User: The target is a PEP-CTERM protein-sorting domain-containing protein from Microcystis.

Target sequence: MNKVAVITGLALAYFAVNVNSLQAANITYNFQGVITSGSLNGTYSGSVSFDDAAITGVDFESIPLTNISFNLLDHSFNLASADVPPVANYFDGTFIGIDYSVTSTNAFFPIANFALTSGLFNLSEAAFTYSPRLGIAGQGSLTFSKVPEPSMVIGLITLGGIGLVFRKRS

Starting minibinder: MDLKEQNEEVVEELKKYVKENGYDDIEVRIQSPLSIVFINTKDNSYAVIRIAAGVVEIKAYNDAKELLKIAVDAYEAIQ

Predicted complex (target, then binder):
């Protein structure tokens, strides 16, 4: 390590590029909404995470969620709650929402089935849909907010210190 | 049968309906595990069938009333 001060600038730049490439694959969205129709009322919120490295930017694409946290009517749901593996959906490289379907086995929970569904070309058609155990099925709104990605500037400070040391030796 | 396998079967039946009824400009594809899209390649209009939460929703875009009717008729025919 100490013998390569001149190459350290290139190595740190190489590491910074590699670190950015490795980290760019983890995307998180927060989401929220309100029931707009049917027999029930309430609000809901949550977050989803996924790795977008496989997105090509062409046509409709679906990628698995790595995490989901969903709060609905004082109950919590996660990846294990899903009827099928939940996905993030893209159209032409744009995030258009998620597919998340749940059949509740809890007899005290007022909803028998619910889903989060994507929009067609963008987030504007993303929706919540539910069937209550008693009453009329309905829908709700769904709004996503992207969580900012971490900063990539930490590596630059180290380059300055190492460069001064090497210059004296050469 | 899980939900994904059920929707894959529905898509193949809808493709068959569209082909057999002579809708040569209509393409049927899986949009996502919970959604099927009908695309009219002549005018680039869309209709979507969403099958989730014990509910089926069929919606068309850009006032594509004919495509909406075709999507509804196709879904009803395969039930």
């Amino acid at each position: 390590m100490n013998k390569v001060a001149v190459i350290t600038g290139l190595a740190l730049a190489y590491f910074a590029v590699n670190v950015n490439s490795l980290q760019a694959a983890n995307i998180t969205y927060n989401f929220q909404g309100v029931i707009t129709s049917g027999s029930l009322n309430g609000t809901y919120s949550g977050s989803v995470s996924f790795d977008d490295a496989a997105i090509t930017g062409v046509d409709f694409e679906s990628i698995p969620l790595t995490n989901i946290s969903f709060n609905l009517l004082d109950h919590s749901f996660n990846l294990a709650s899903a009827d099928v593996p939940p996905v993030a959906n893209y159209f032409d490289g744009t995030f258009i929402g998620i597919d998340y379907s749940v059949t509740s086995t809890n007899a005290f929970f007022p909803i028998a089935n619910f889903a989060l569904t994507s929009g067609l070309f963008n987030l504007s058609e993303a929706a919540f849909t539910y069937s209550p155990r008693l009453g009329i099925a309905g829908q709700g709104s769904l709004t996503f907010s992207k969580v900012p990605e971490p900063s990539m500037v930490i590596g630059l400070i180290t380059l300055g210190g190492i460069g001064l040391v090497f210059r004296k030796r050469s | 049968m899980d939900l994904k396998e059920q929707n894959e079967e529905v898509v193949e039946e809808l493709k068959k309906y569209v082909k057999e009824n002579g809708y040569d400009d209509i393409e049927v594809r899986i949009q996502s595990p919970l959604s099927i899209v009908f695309i009219n390649t002549k005018d680039n209009s869309y209709a979507v069938i969403r099958i989730a939460a014990g509910v089926v929703e069929i919606k068309a875009y850009n006032d594509a009333k004919e495509l909406l009717k075709i999507a509804v008729d196709a879904y009803e025919a395969i039930q």

Every structure, gain, loss and unchanged result here is a computed estimate, not a measurement. What does the binder mutation A53V do?

Reply: A53V comes out ahead in the prediction and becomes the working design. In a binder loop, A53 lies against target N113, F114, T129 and Y130, its backbone hydrogen-bonded to S131. Valine meets target D83 instead, while binder V55 gains target Y130 and binder V48 loses target L120. These contacts do not readily explain the gain.

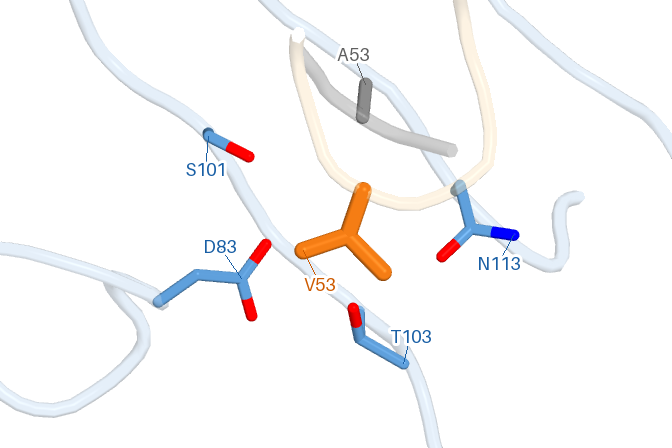
A53V near target D83 and N113, with the old binder laid onto the new pose, the old side chain gray, the new one orange and target residues blue. Throughout, dashed lines are the polar contacts of just the one model drawn; a bond that most other predictions lack is treated as absent in the text.

User: What about L34E?

Reply: The modelled interface deteriorates sharply. The binder's loop residue L34 rests against target D99 and hydrogen-bonds to it through the backbone. With glutamate, the binder has no reliable placement, plausibly because the two acidic side chains repel. L34 stays.

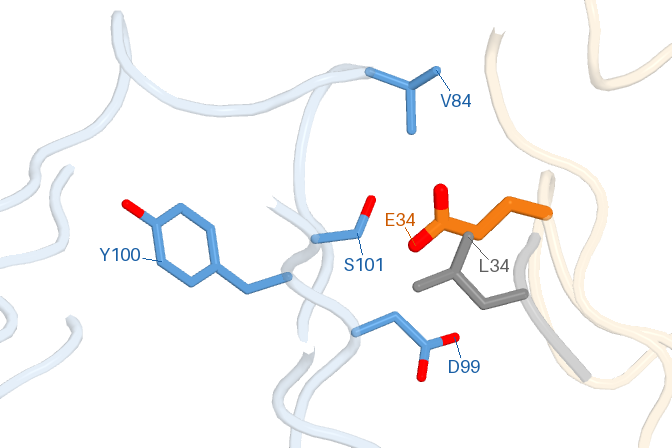
L34E beside target V84, D99, Y100 and S101.

User: How does E57Y fare?

Reply: It comes out far behind and is dropped. E57, on the binder's fourth strand, hydrogen-bonds to target Q139, which tyrosine only grazes. Binder V48 regains target L120, but binder V55 loses target T129 and Y130, suggesting that the ring disturbs the neighbouring fit.

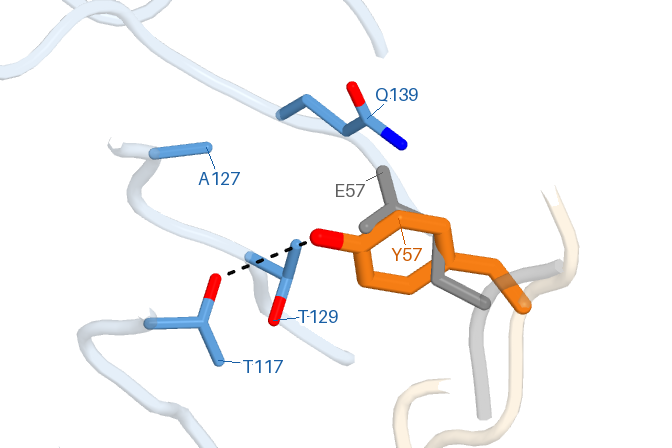
E57Y with target T117, A127, T129 and Q139.

User: And L34Y?

Reply: This variant falls far behind the working design, so leucine remains. Tyrosine touches target V84 as well as D99, but the backbone hydrogen bond to D99 disappears. The binder shifts, its L3 leaving target V84 and its V55 leaving target T129 and Y130. The hydroxyl-bearing ring may be hard to accommodate here.

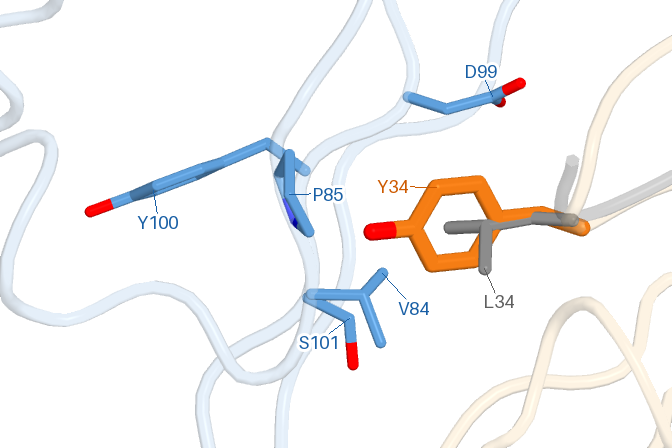
L34Y among target V84, P85, D99, Y100 and S101.

User: What happens with V55Q?

Reply: The modelled interface improves, and V55Q joins A53V in the working design. On the fourth strand, valine lies against target T129 and Y130. Glutamine keeps T129 and hydrogen-bonds to target Q139, so its longer, polar side chain may suit this edge better.

The binder also shifts, which may contribute. Its Q31 trades hydrogen bonds with the target backbone at G119 and L120 for one from its own backbone to target S62. Binder P33 gains target V84 and D99, while binder Y46 leaves target L120.

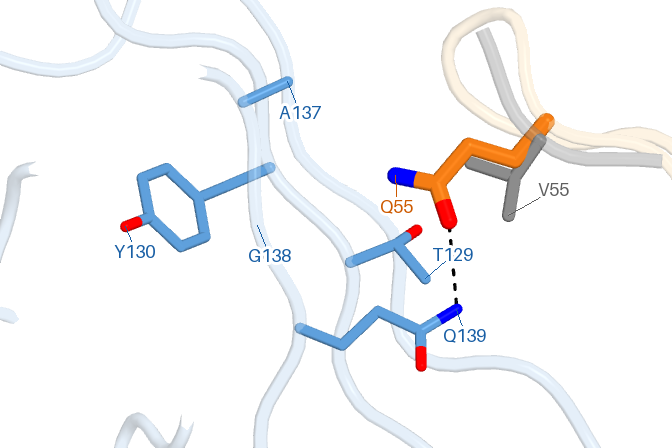
V55Q near target T129, Y130 and Q139, with the old binder laid onto the new pose.

User: What about S32K, I58D and K59E together?

Reply: They come out far behind in the prediction, and none is kept. Beforehand, binder S32 on the first strand hydrogen-bonds to target D99. On the fourth strand, I58 brushes target L120, and K59 touches target F121 and forms a salt bridge with target E125. The variant cannot be placed with confidence. Reversing the charge facing E125 is a plausible cause, but this variant cannot separate the mutations.

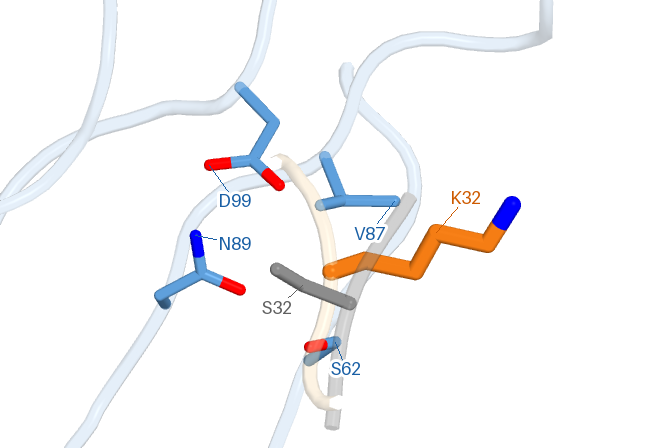
S32K near target S62, V87, N89 and D99, with the variant laid onto the earlier design's pose.

User: How about K4L, R29S and L34V?

Reply: The modelled interface deteriorates severely, and the working design stands. Binder K4 in the first helix skims target V84, R29 on the first strand forms a salt bridge with target D59, and L34 engages target D99 and S101. No dependable arrangement emerges after the mutations. Serine lacks the charge for that bridge and valine has less reach than leucine, so either could contribute.

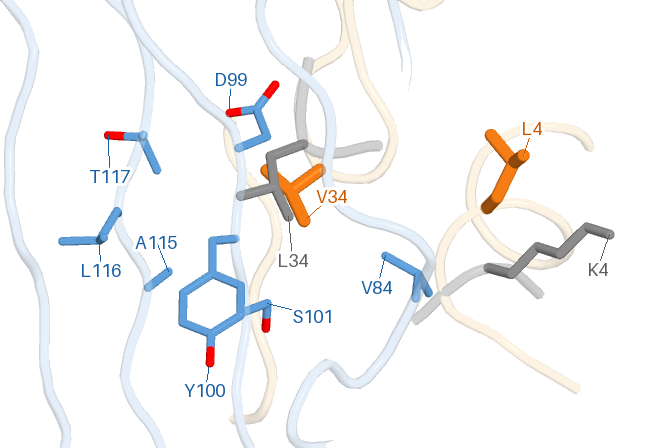
L34V and K4L with target V84, D99, Y100 and S101.

User: What does E27K do?

Reply: The prediction is essentially level, and E27 is retained. Neither side chain at this first-strand position makes lasting contact with the target, which probably explains why the charge reversal matters so little.

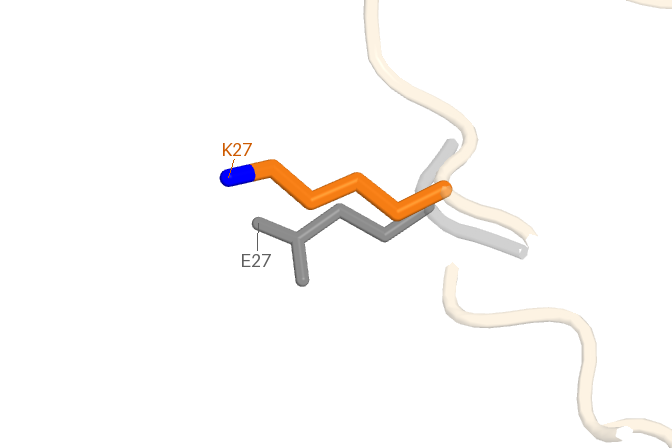
E27K, with no target residue close enough to be drawn.

User: And L3Y with S32D and Q55H?

Reply: This variant lands far behind and is set aside. In the working design, helical L3 touches target V84, S32 hydrogen-bonds to target D99, and Q55 to target Q139. The mutated binder finds no convincing position. Aspartate beside D99 suggests repulsion, though the two new rings could also interfere.

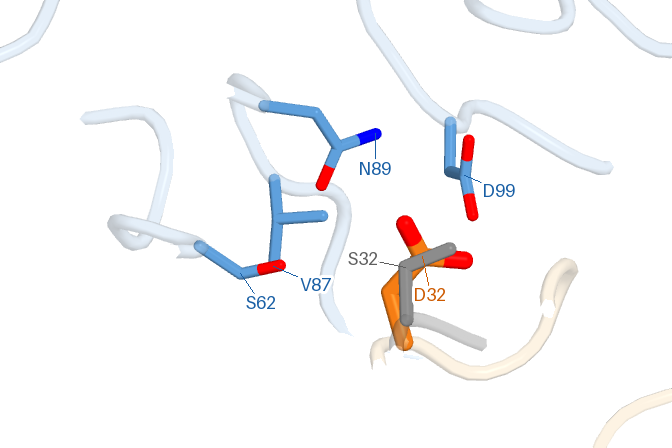
S32D near target S62, V87, N89 and D99, with the variant laid onto the earlier design's pose.

User: What comes of V11A, L34F and Y46K?

Reply: The modelled interface improves greatly, and all three enter the working design. F34 preserves leucine's backbone hydrogen bond to target D99 and its packing against D99 and S101, and adds target V84 and Y100. On the third strand, K46 keeps tyrosine's contacts with target F91 and F121 but gives up D59 and F60. Helix position 11 has no persistent target contact either way.

Elsewhere, binder A52 and the V53 backbone engage target T129, while binder P33 leaves target V84 and binder R50 loses a hydrogen bond to target T117. The phenyl ring's broader coverage may help, but this variant alone cannot assign credit.

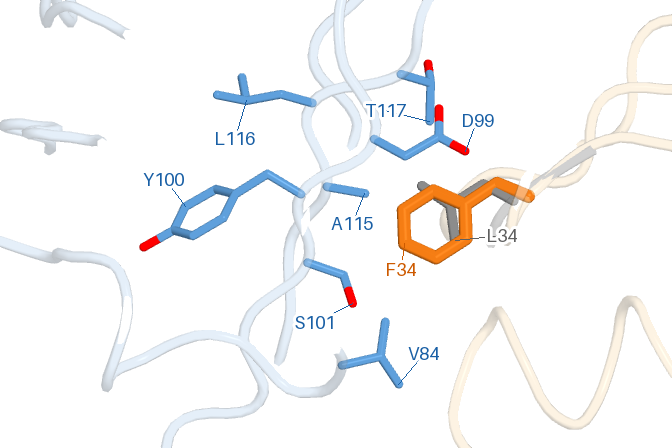
L34F with target V84, D99, Y100 and S101.

User: How does F34M compare?

Reply: Methionine comes out behind, so F34 stays. It keeps the backbone hydrogen bond and the contacts with target D99, Y100 and S101, exchanging V84 for A115 and T117. Binder Q31, P33 and R50 also gain contacts, so the amount of contact does not explain the result. A rigid ring may fit better than a flexible chain.

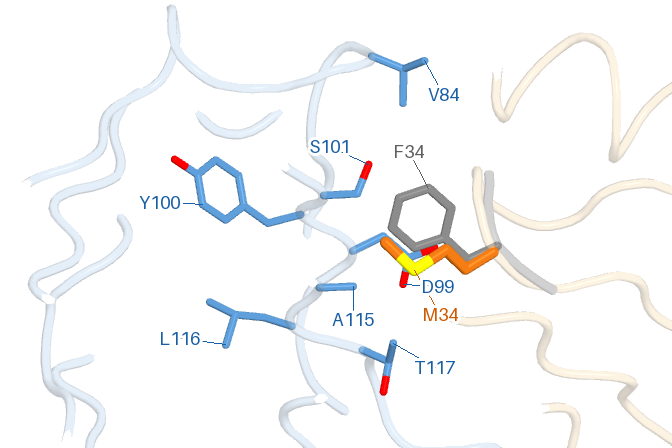
F34M among target V84, D99, S101, A115 and T117.

User: What about D2N, V48I and V53Y?

Reply: The prediction puts them far behind, and none carries forward. Binder position 2, near the chain's start, still grazes target D83 and V84, and third-strand position 48 still meets target F60, L120 and F121. V53 by now lies against target N113, F114, A115, T129, Y130 and S131. Tyrosine loses S131 and the backbone hydrogen bond to T129, bonding to the F114 backbone instead.

Binder Q55 also loses its hydrogen bond to target Q139, and binder F34 and R50 leave target V84 and L120, respectively. Crowding by tyrosine is possible, but its effect is not isolated.

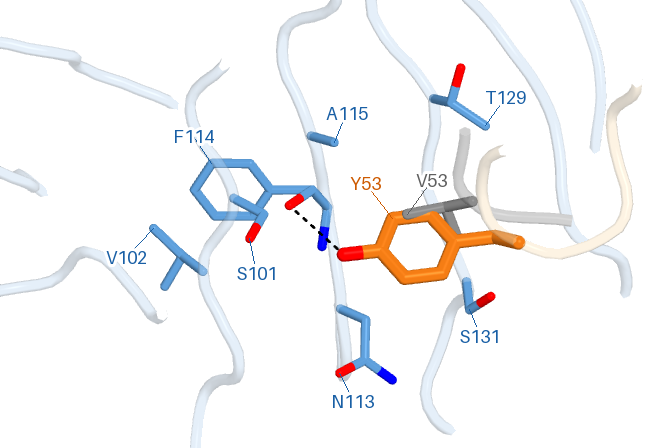
V53Y beside target N113, F114, A115, T129 and S131.

User: And R29Q, V48M and R50M?

Reply: The modelled interface deteriorates markedly, leaving the working design as it is. Binder position 29 loses a faint contact with target D59, and M48 keeps valine's partners. On the third strand, M50 still lies against target T117 and L120 but cannot make arginine's hydrogen bonds to the target backbone at S118 and E125. That loss may matter, although binder K4 and F34 also leave target V84, and binder A52 leaves target T129.

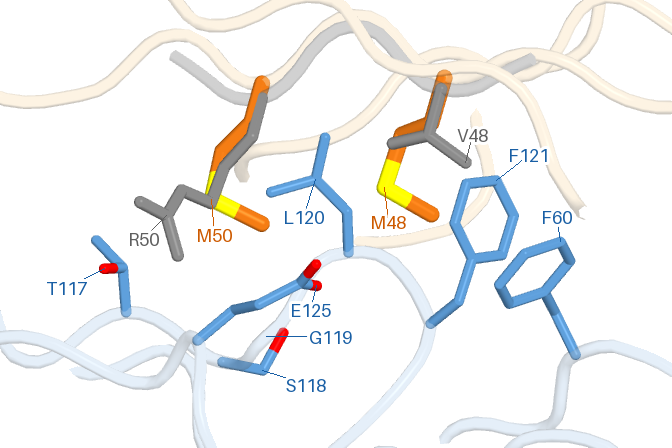
R50M and V48M with target F60, T117, S118, L120 and E125.

User: What does F34L do?

Reply: Leucine comes out behind in the prediction, and F34 is kept. The backbone hydrogen bond and packing at target D99 survive, but this position loses target V84, Y100 and S101, even as binder P33 picks up V84. Because A11 and K46 remain, this reversal shows that phenylalanine itself contributes, probably through its wider packing.

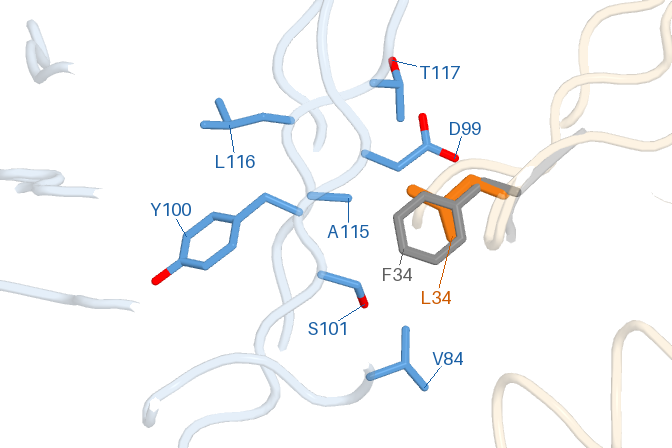
F34L beside target V84, D99, Y100 and S101.

User: How does K59E fare alone?

Reply: It falls far behind, so lysine stays. Binder K59 lies along target L120, F121 and E125, forming a salt bridge with E125. Glutamate keeps only the L120 packing and puts a negative charge near E125. Binder F34 also trades target V84 for A115 and T117. Turning attraction into repulsion is the likeliest explanation.

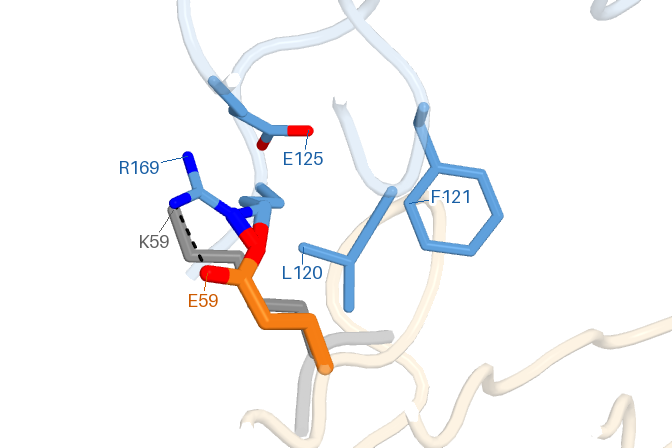
K59E with target L120, F121 and E125.

User: Which design is best overall?

Reply: The design carrying V11A, L34F, Y46K, A53V and V55Q comes out far ahead of the start, with a confidently predicted interface.

Its sequence: MDLKEQNEEVAEELKKYVKENGYDDIEVRIQSPFSIVFINTKDNSKAVIRIAVGQVEIKAYNDAKELLKIAVDAYEAIQ

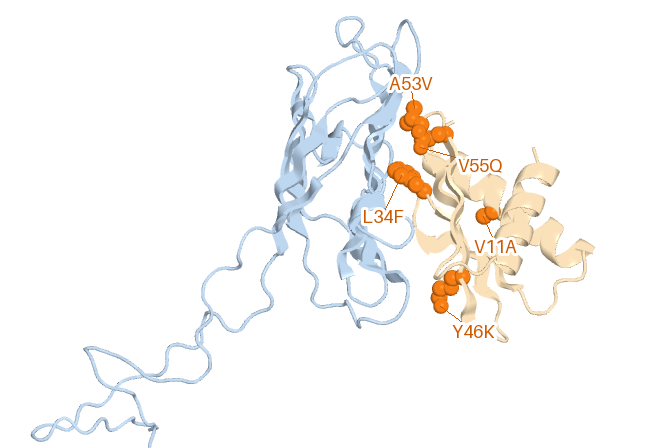
The whole final complex, with the target pale blue, the binder pale orange and side chains that differ from the start as orange spheres.

User: What does this target want from a binder?

Reply: The predictions favor phenylalanine at binder position 34, covering target V84, D99, Y100 and S101 with its backbone bonded to D99. They prefer valine to alanine at 53, glutamine at 55 to reach target Q139, and a positive lysine at 59 opposite target E125. Less certainly, since they change only in combinations, they support a small polar S32 beside target D99, a hydrophobic V48 against target F60, L120 and F121, and R50 bonding to the target backbone.

They disfavor acidic side chains facing target D99 or E125, and tyrosine in place of binder E57. At binder position 34, leucine and methionine trail phenylalanine, and tyrosine does poorly in an earlier design, so an aromatic ring alone appears insufficient.